# Computed Effects of Nanobody Replacements Against a Bacterial DUF4783 Domain

The target is a DUF4783 domain-containing protein from Bacteria. Residue numbers, in the nanobody too, run sequentially along each chain.

Target sequence: MNMFYGFLTTLLISFGLSGDIPYATIQRGMETNDAHALVQLGKDKILLQVPGSDGAYPLAQAEMILQSFFQKNPRGTFVFRYKNTKSADGAGTVIGSYVCKGSSYRSTFQFRSGKYETKLESIGIVKE

Starting nanobody, the first baseline: EVQLVESGGGLVQAGGSLRLSCVASGIIDDDSLMAWYRQPPGNERDWVATIFGDMAASADSVKGRFTVSRDNAKNTLYLQMNSLEPEDTATYYCWDFDSNIWGQGTLVTVSS

This is the structural model for those sequences.
């Protein structure tokens, strides 16, 4: 009995709502350095900017690039600064600060919202 | 500044194998993120495989056939290419993420 409830609870925790920007996943992903969780919010490719480089990368490559950033900047604190989920083209923008060992990085996430899904299109991480 | 020199390309029949090497003038270590790309004739550069620390990933088109690896003692990145197909014909490039430096490329031609 409890195993079935445990499995359902686990699935619900890992599942974001359709059409909503997954703020909790963004914060947890940044603070736990979970590059996989962050890039899986996207589809096919992500435009990724990190210190020293930018480009459009397939998800598997973007994950490794983002992981290399986290290895140099481990386990920072992430604070939301701006959330905009309404625009003329249906885009959503999330901006926060990632602070690690006295360095602060402006972190910008751009989403495209569709009828049945919201997908991450870009991640920008720039030292401020 | 890092310099990258690829080698090991050539003509091979379909089903064959080749191992490409990319020698770096600077130090390669577990903190290095490096990749192989390829450019088919008349086409854009395509991602092939990336290595960083113990992590490695490759494009779906080469999964199970190509393996990226690194020998830090020799400052060399490798691409083992097996079960080659004519569609693998391209100039193969080595790329270093931190410096954004590319090698000159090595041509691989796969004949049917």
């Amino acid at each position: 009995m409890n195993m079935f409830y445990g499995f359902l609870t686990t699935l619900l925790i890992s599942f974001g709502l359709s059409g909503d920007i997954p703020y909790a996943t963004i914060q947890r992903g940044m603070e736990t350095n979970d590059a996989h969780a962050l890039v899986q919010l996207g589809k096919d490719k992500i435009l990724l900017q990190v210190p020293g480089s930018d480009g459009a990368y397939p998800l598997a490559q973007a994950e490794m690039i983002l992981q290399s950033f986290f290895q140099k900047n481990p386990r920072g604190t992430f604070v939301f600064r701006y959330k905009n989920t309404k625009s003329a083209d249906g885009a959503g923008t999330v901006i926060g600060s990632y602070v690690c060992k006295g360095s602060s990085y402006r972190s910008t996430f751009q989403f495209r919202s569709g009828k049945y899904e919201t997908k991450l299109e870009s991640i920008g991480i720039v030292k401020e | 500044e890092v310099q990258l020199v690829e080698s090991g390309g050539g003509l091979v029949q379909a089903g064959g194998s080749l191992r490409l090497s990319c020698v770096a003038s600077g130090i390669i270590d577990d903190d290095s993120l490096m990749a192989w790309y390829r450019q088919p004739p008349g086409n854009e550069r395509d991602w092939v495989a990336t290595i960083f620390g113990d992590m490695a990933a490759s494009a779906d088109s080469v999964k199970g056939r190509f393996t990226v690896s690194r020998d830090n003692a020799k400052n060399t990145l490798y691409l083992q290419m097996n079960s080659l197909e004519p569609e693998d014909t391209a100039t193969y490039y080595c790329w270093d993420f931190d410096s954004n430096i590319w090698g000159q490329g090595t041509l691989v031609t796969v004949s049917s």

Structures and binding changes alike are computed with a predictive model, and nothing here has been measured in the lab.

## Step 1: Ala35Ser, Phe52Leu and Phe97Leu

One replacement falls in each CDR: Ala35Ser in CDR1, Phe52Leu in CDR2 and Phe97Leu in CDR3. Together they are computed to be favorable, and the triple variant becomes the baseline. Ala35 only grazes the target's Gln61, whereas Ser35 hydrogen-bonds to it. Leu52 keeps the contacts of Phe52 with target Gln67 and Ser68 but gives up Gln71. Leu97 stays against target Ile65 and leaves Val50 and Ser53. The new polar contact at Gln61 may help, since alanine's side chain cannot hydrogen-bond, but the three contributions cannot be separated.

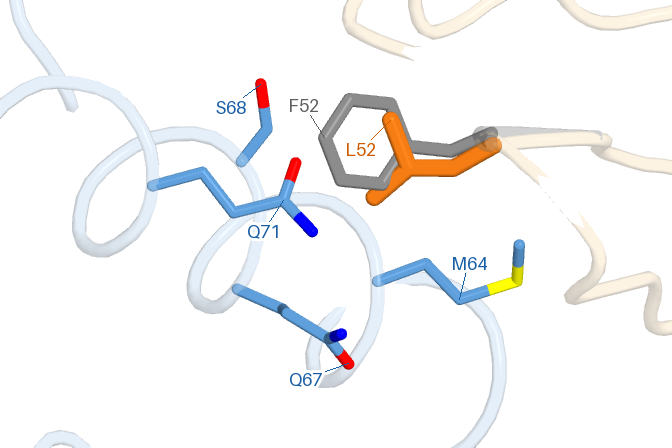
Phe52Leu in close-up, with the old side chain in gray, the new one in orange and target residues Met64, Gln67, Ser68 and Gln71 in blue. Here and below, any dashes link polar atoms that lie close in one sampled model; some don't hold up in repeat predictions, and the text doesn't count them.

## Step 2: Ala56Leu

This CDR2 replacement leaves computed binding about the same, so the baseline stands. Ala56 has only a marginal contact with target Met64, and so does Leu56. The added hydrophobic bulk apparently finds little extra surface to cover, which would fit the flat result.

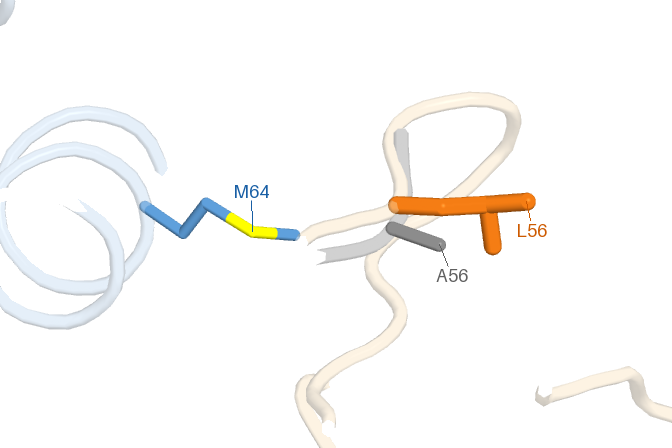
Ala56Leu in close-up, with target residue Met64.

## Step 3: Asp29Glu, Leu52Trp and Ala56Thr

Asp29Glu lies in CDR1, and the other two replacements lie in CDR2. The combination brings a large predicted loss and is not carried forward. In the baseline, Asp29 has no steady contact, Leu52 rests against target Gln67 and Ser68, and Ala56 lightly meets Met64. The model gives no reliable placement for the variant, so its new contacts cannot be read. The much larger Trp52 may be hard to fit, though the combined test does not isolate it.

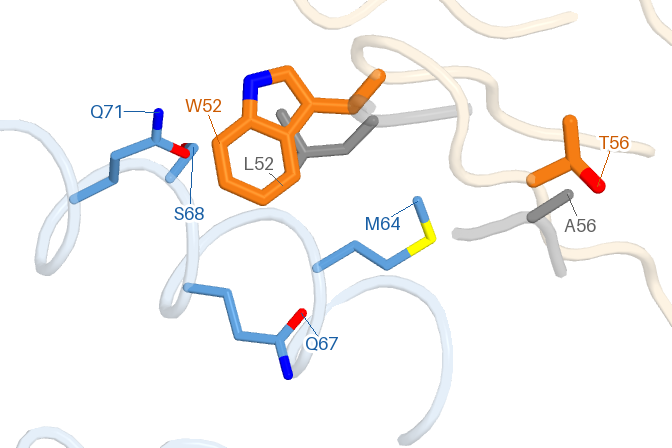
Leu52Trp and Ala56Thr in close-up, with target residues Met64, Gln67, Ser68 and Gln71.

## Step 4: Leu52Phe and Ala57Gly

With these two CDR2 replacements, the nanobody is less likely to bind, by the model, and the baseline is kept. Phe52 holds on to target Gln67 and Ser68 and also reaches Gln71. Gly57 keeps a light contact with Met64 but loses the one Ala57 has with Ala60. The wider reach of Phe52 therefore does not bring a better prediction. Glycine's lack of a side chain may contribute, but the pair leaves the cause open.

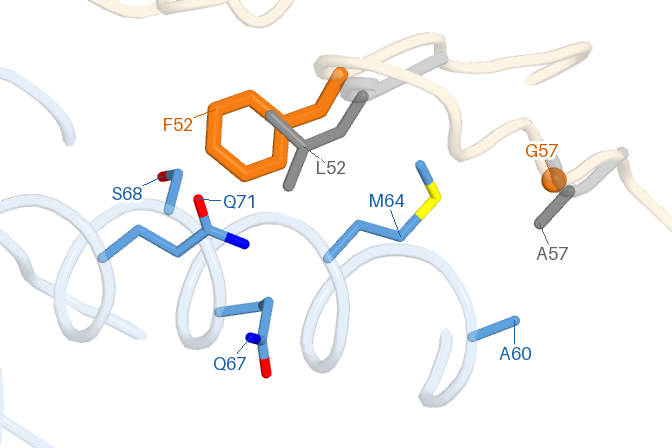
Leu52Phe and Ala57Gly in close-up, with target residues Ala60, Met64, Gln67, Ser68 and Gln71.

## Step 5: Met55Tyr, Trp95Asn and Leu97Tyr

Computed binding goes down sharply when Met55Tyr in CDR2 is combined with Trp95Asn and Leu97Tyr in CDR3. The baseline does not change. There, Met55 lies against target Met64 and Gln67, Trp95 lightly touches Ser53, Tyr57 and Gln61, and Leu97 covers Ile65. No dependable arrangement is predicted for the variant. Asn95 removes a large aromatic surface, which may be costly, but any of the three replacements could be responsible.

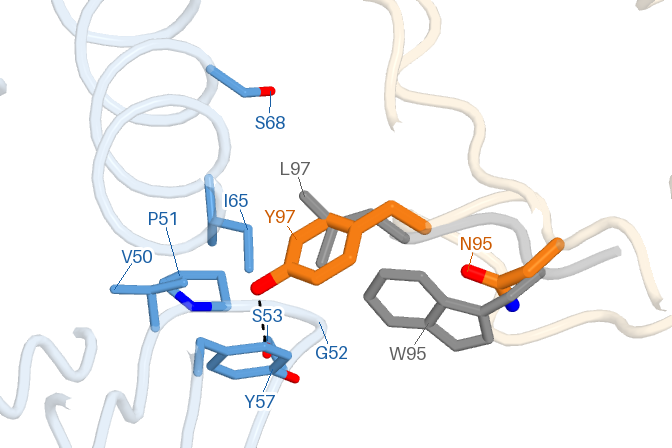
Leu97Tyr and Trp95Asn in close-up, with target residues Val50, Pro51, Gly52, Ser53, Tyr57, Ile65 and Ser68.

## Step 6: Gly53Gln

A predicted loss follows this single CDR2 replacement, and the variant is set aside. Gly53 has no steady contact with the target, while Gln53 forms a hydrogen bond to target Gln71. At the same time, binder Thr50 loses its hydrogen bond to target Gln61. The new polar contact apparently does not make up for the disturbance nearby.

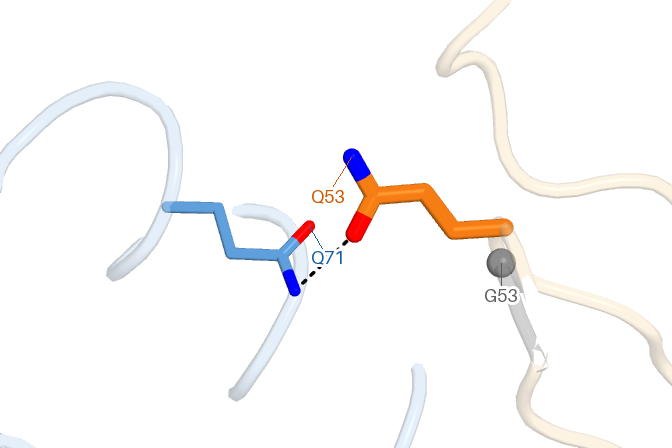
Gly53Gln in close-up, with target residue Gln71.

## Step 7: Ser35Leu, Thr50Met and Trp95Gln

These replacements, in CDR1, CDR2 and CDR3 respectively, are together computed to be strongly unfavorable. The baseline remains in place. In it, Ser35 and Thr50 both hydrogen-bond to target Gln61, Thr50 also touches Met64, and Trp95 sits lightly near Ser53, Tyr57 and Gln61. The variant's pose is too uncertain to interpret. Neither leucine nor methionine has a side chain that can replace those hydrogen bonds, a likely but unisolated part of the loss.

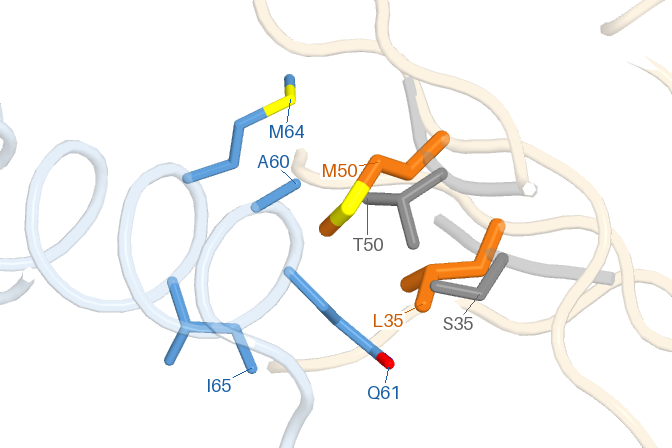
Thr50Met and Ser35Leu in close-up, with target residues Ala60, Gln61, Met64 and Ile65.

## Step 8: Leu33Ser and Asp98Asn

Replacing Leu33 in CDR1 and Asp98 in CDR3 makes the design much less likely to bind, by the model, so neither replacement is retained. Baseline Leu33 covers target Met64 and Ile65, and Asp98 forms a salt bridge with Lys72. The model offers no trustworthy pose for the pair. Serine is smaller and more polar than leucine, and asparagine lacks aspartate's negative charge; either change could weaken the interface.

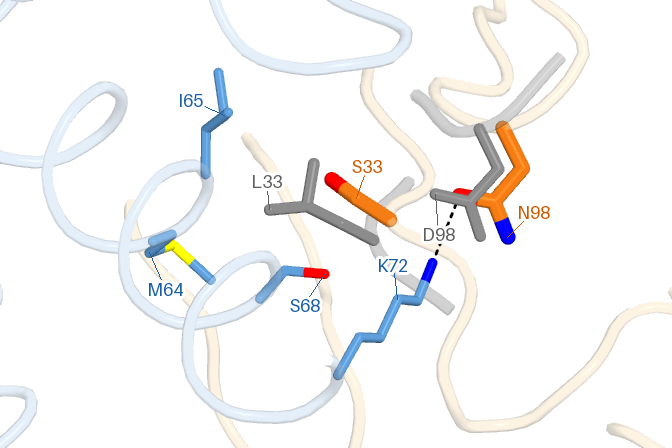
Leu33Ser and Asp98Asn in close-up, with target residues Met64, Ile65, Ser68 and Lys72.

## Step 9: Leu33His and Ser35Arg

For this pair of CDR1 replacements, the outcome is a large predicted loss, and the baseline is unchanged. Leu33 supplies hydrophobic contact with target Met64 and Ile65, while Ser35 hydrogen-bonds to Gln61. Where the altered side chains would settle is not predicted with confidence. Arg35 brings much more bulk and a positive charge to a place held by a small serine, a possible reason that the paired design cannot confirm.

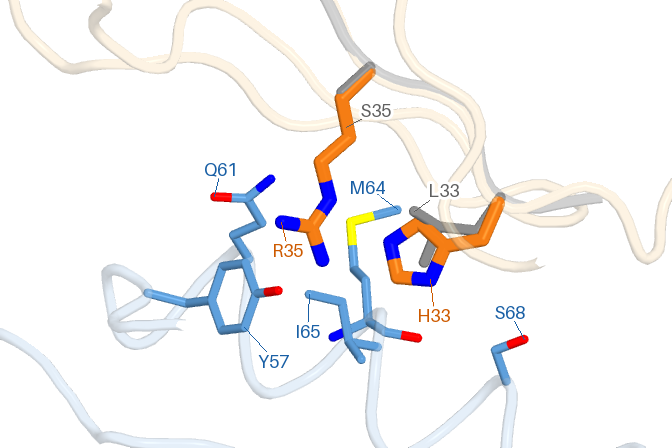
Leu33His and Ser35Arg in close-up, with the variant laid onto the earlier design's pose and target residues Tyr57, Gln61, Met64, Ile65 and Ser68.

## Step 10: Ala57Val

On its own, this CDR2 replacement is computed to be unfavorable, and Ala57 stays in the baseline. Ala57 only skims target Ala60 and Met64; Val57 makes fuller contact with both. Yet binder Thr50 again loses its hydrogen bond to target Gln61. The extra bulk may disturb this neighboring polar contact, offsetting what the valine gains.

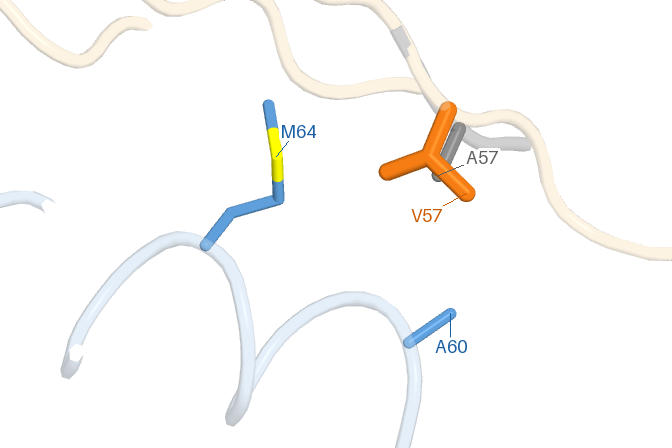
Ala57Val in close-up, with target residues Ala60 and Met64.

## Step 11: Leu97Arg

Computed binding drops heavily with this lone CDR3 replacement, which is not kept. Leu97 lies against target Ile65. Arg97 instead contacts Gly52 and Ser53, hydrogen-bonding to the backbone of Gly52 and to Ser53. Elsewhere, binder Asp31 gains a salt bridge with target Lys72, and Met55 gains contact with Ser68. Against that, Leu33 loses Met64, Tyr37 loses its hydrogen bond to Gln61, and Asp98 loses its salt bridge with Lys72. A charged, longer side chain seems a poor substitute for leucine beside hydrophobic Ile65.

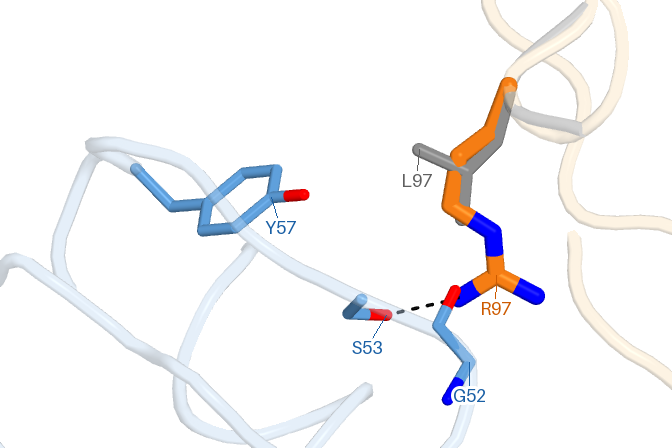
Leu97Arg in close-up, with the old binder laid onto the new pose and target residues Gly52, Ser53 and Tyr57.

## Step 12: Leu97Ile and Asp98Ser

Two adjacent CDR3 replacements give a large predicted loss, leaving the baseline as it was. Leu97 contacts target Ile65, and Asp98 pairs with Lys72 in a salt bridge. The variant has no pose firm enough to show what replaces them. Isoleucine remains hydrophobic, but serine cannot supply aspartate's charge, so the missing salt bridge is a plausible, though unisolated, cause.

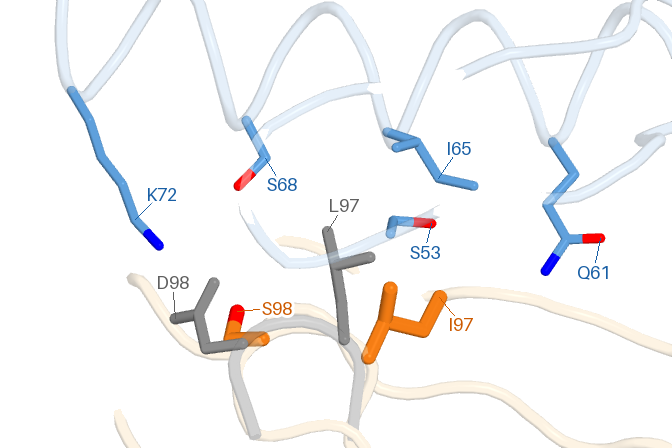
Leu97Ile and Asp98Ser in close-up, with target residues Ser53, Gln61, Ile65, Ser68 and Lys72.

## Step 13: Leu33Arg and Leu97Tyr

With Leu33Arg in CDR1 and Leu97Tyr in CDR3, the design is far less likely to bind, by the model, and it is dropped. Both original leucines touch target Ile65, and Leu33 also touches Met64. The modelled position of the variant is unreliable. Placing a positive charge at position 33 may suit this hydrophobic patch poorly, but Tyr97 changes at the same time.

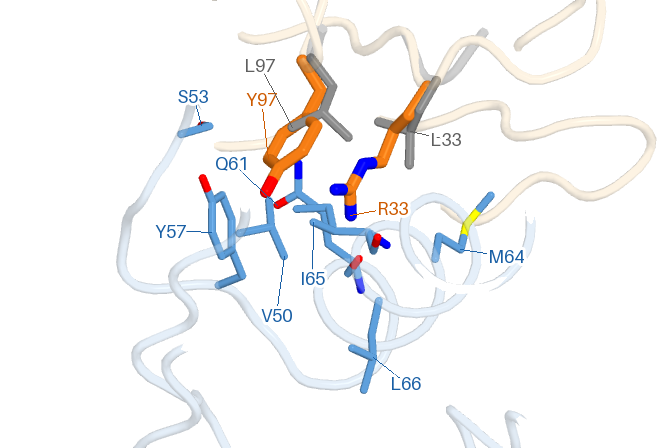
Leu33Arg and Leu97Tyr in close-up, with the variant laid onto the earlier design's pose and target residues Val50, Ser53, Tyr57, Gln61, Met64, Ile65 and Leu66.

## Step 14: Ile51Phe

No clear change in computed binding comes from this CDR2 replacement, and Ile51 stays. Both Ile51 and Phe51 make only a slight contact with target Met64. The position seems to tolerate an aromatic side chain without gaining from it.

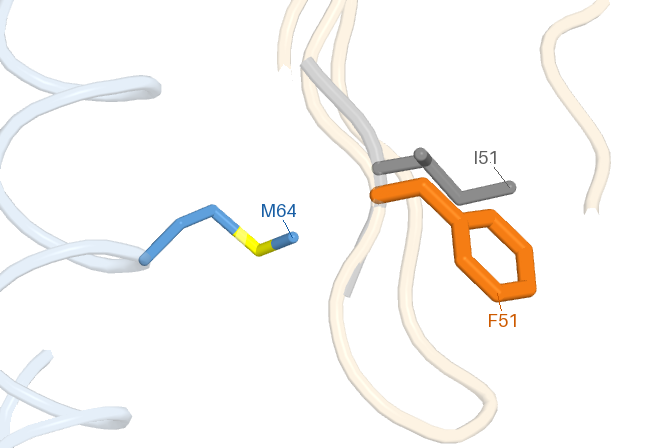
Ile51Phe in close-up, with target residue Met64.

## Step 15: Ile51Leu

This replacement at the same CDR2 position is also computed to be neutral, so the baseline holds. Leu51, like Ile51, makes only a peripheral contact with target Met64. Both side chains are hydrophobic and similar in size, which fits the lack of a difference.

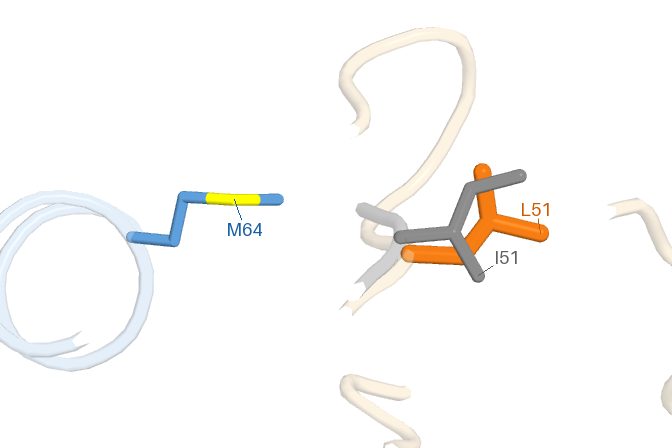
Ile51Leu in close-up, with target residue Met64.

## Step 16: Ile51Val, Leu97Ser and Asp98Trp

One CDR2 replacement and two in CDR3 combine to give a severe predicted loss; none is adopted. Ile51 is at the edge of target Met64, Leu97 touches Ile65, and Asp98 forms the salt bridge with Lys72. The variant's interface cannot be modelled with confidence. Trp98 lacks the negative charge needed for that salt bridge, a probable contributor, but the test does not show what Val51 does alone.

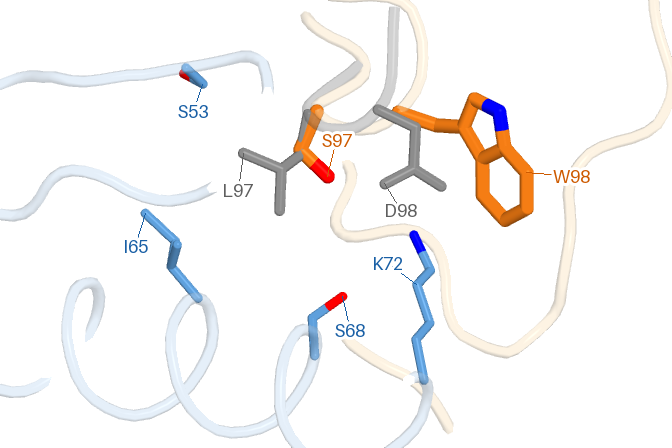
Leu97Ser and Asp98Trp in close-up, with the variant laid onto the earlier design's pose and target residues Ser53, Ile65, Ser68 and Lys72.

## Step 17: Met55Gln and Ala57Ser

Computed binding goes up with this CDR2 pair, which is carried into a new baseline. Met55 lies against target Met64 and Gln67; Gln55 has only light contacts with Met64 and Gln71. Ser57 touches Met64 more fully than Ala57 does, though it no longer meets Ala60. Binder Trp47, in the framework, gains a hydrogen bond to Gln61. Polar Gln55 may suit the glutamines nearby, but the gain belongs to the pair.

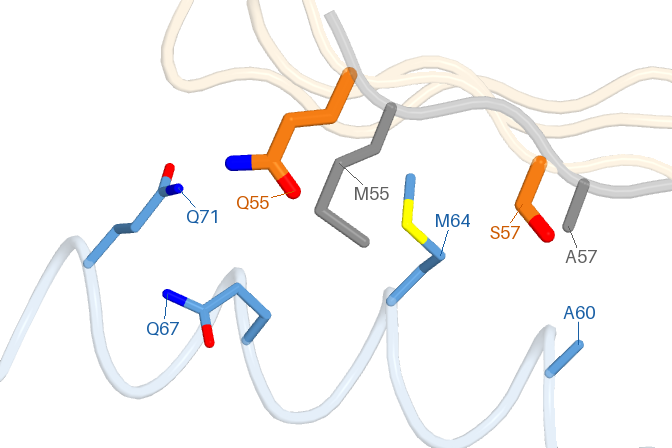
Met55Gln and Ala57Ser in close-up, with target residues Ala60, Met64, Gln67 and Gln71.

## Step 18: Ile51Val

Tested alone on the new baseline, this CDR2 replacement is computed to be favorable and is kept. Val51, like Ile51, has only a slight contact with target Met64. The listed contacts therefore do not explain the predicted gain.

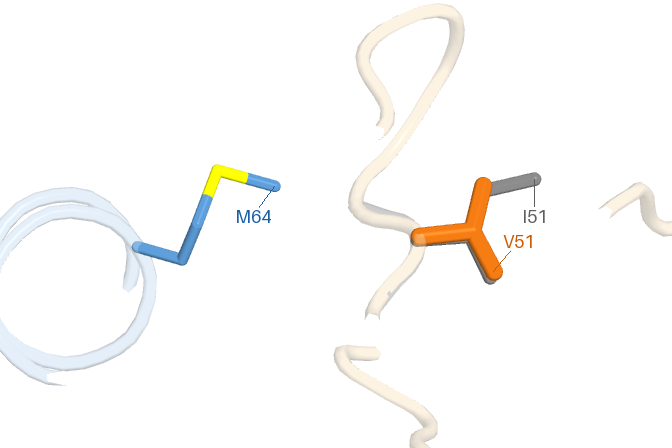
Ile51Val in close-up, with target residue Met64.

## The final design

The last baseline is the overall best, with a large predicted gain over the starting nanobody. It carries Ala35Ser, Ile51Val, Phe52Leu, Met55Gln, Ala57Ser and Phe97Leu. In its confidently modelled interface, Gln55 hydrogen-bonds to target Gln67.

Final nanobody: EVQLVESGGGLVQAGGSLRLSCVASGIIDDDSLMSWYRQPPGNERDWVATVLGDQASSADSVKGRFTVSRDNAKNTLYLQMNSLEPEDTATYYCWDLDSNIWGQGTLVTVSS

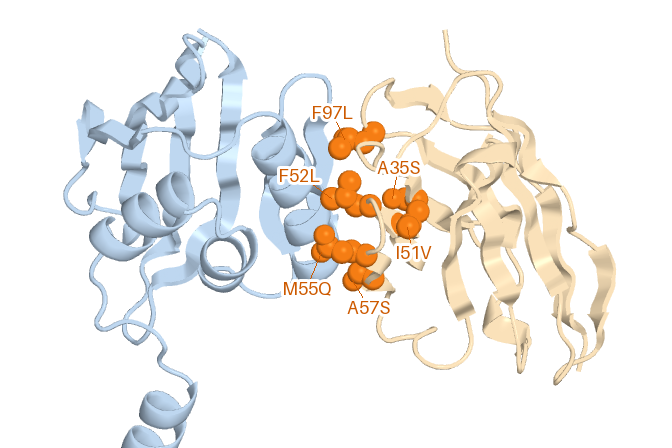
The whole final complex, with the target in pale blue, the binder in pale orange and the side chains that differ from the start as orange spheres.

## What this target wants from a binder

The predictions favor a hydrophobic center with polar contacts around it. Leu33 and Leu97 meet target Ile65, and Leu33 also covers Met64. Arginine at position 97 is clearly disfavored on its own. Isoleucine, serine and tyrosine there, and serine, histidine and arginine at position 33, appear only in failed combinations, so the case against each is weaker. Trp95 also contacts Ile65 in the final model; its polar replacements were likewise tested only in combinations.

Around target Gln61, the predictions favor side chains that can hydrogen-bond: Ser35, Tyr37, Trp47 and Thr50. Both single replacements that cost Thr50 this bond, Gly53Gln and Ala57Val, are predicted to be worse. At Lys72, a negative charge at position 98 is the consistent choice, although no replacement there was tested alone.

In CDR2, leucine at position 52, glutamine at 55 and serine at 57 belong to the best design, but each arrived with other replacements. Position 51 accepts several hydrophobic side chains, with valine predicted best in the final setting. Leucine at position 56 adds nothing measurable by the model. The broader lesson is to avoid judging a replacement by its new contacts alone: Gln53, Val57 and Arg97 all gain contacts, yet the model predicts weaker binding for each.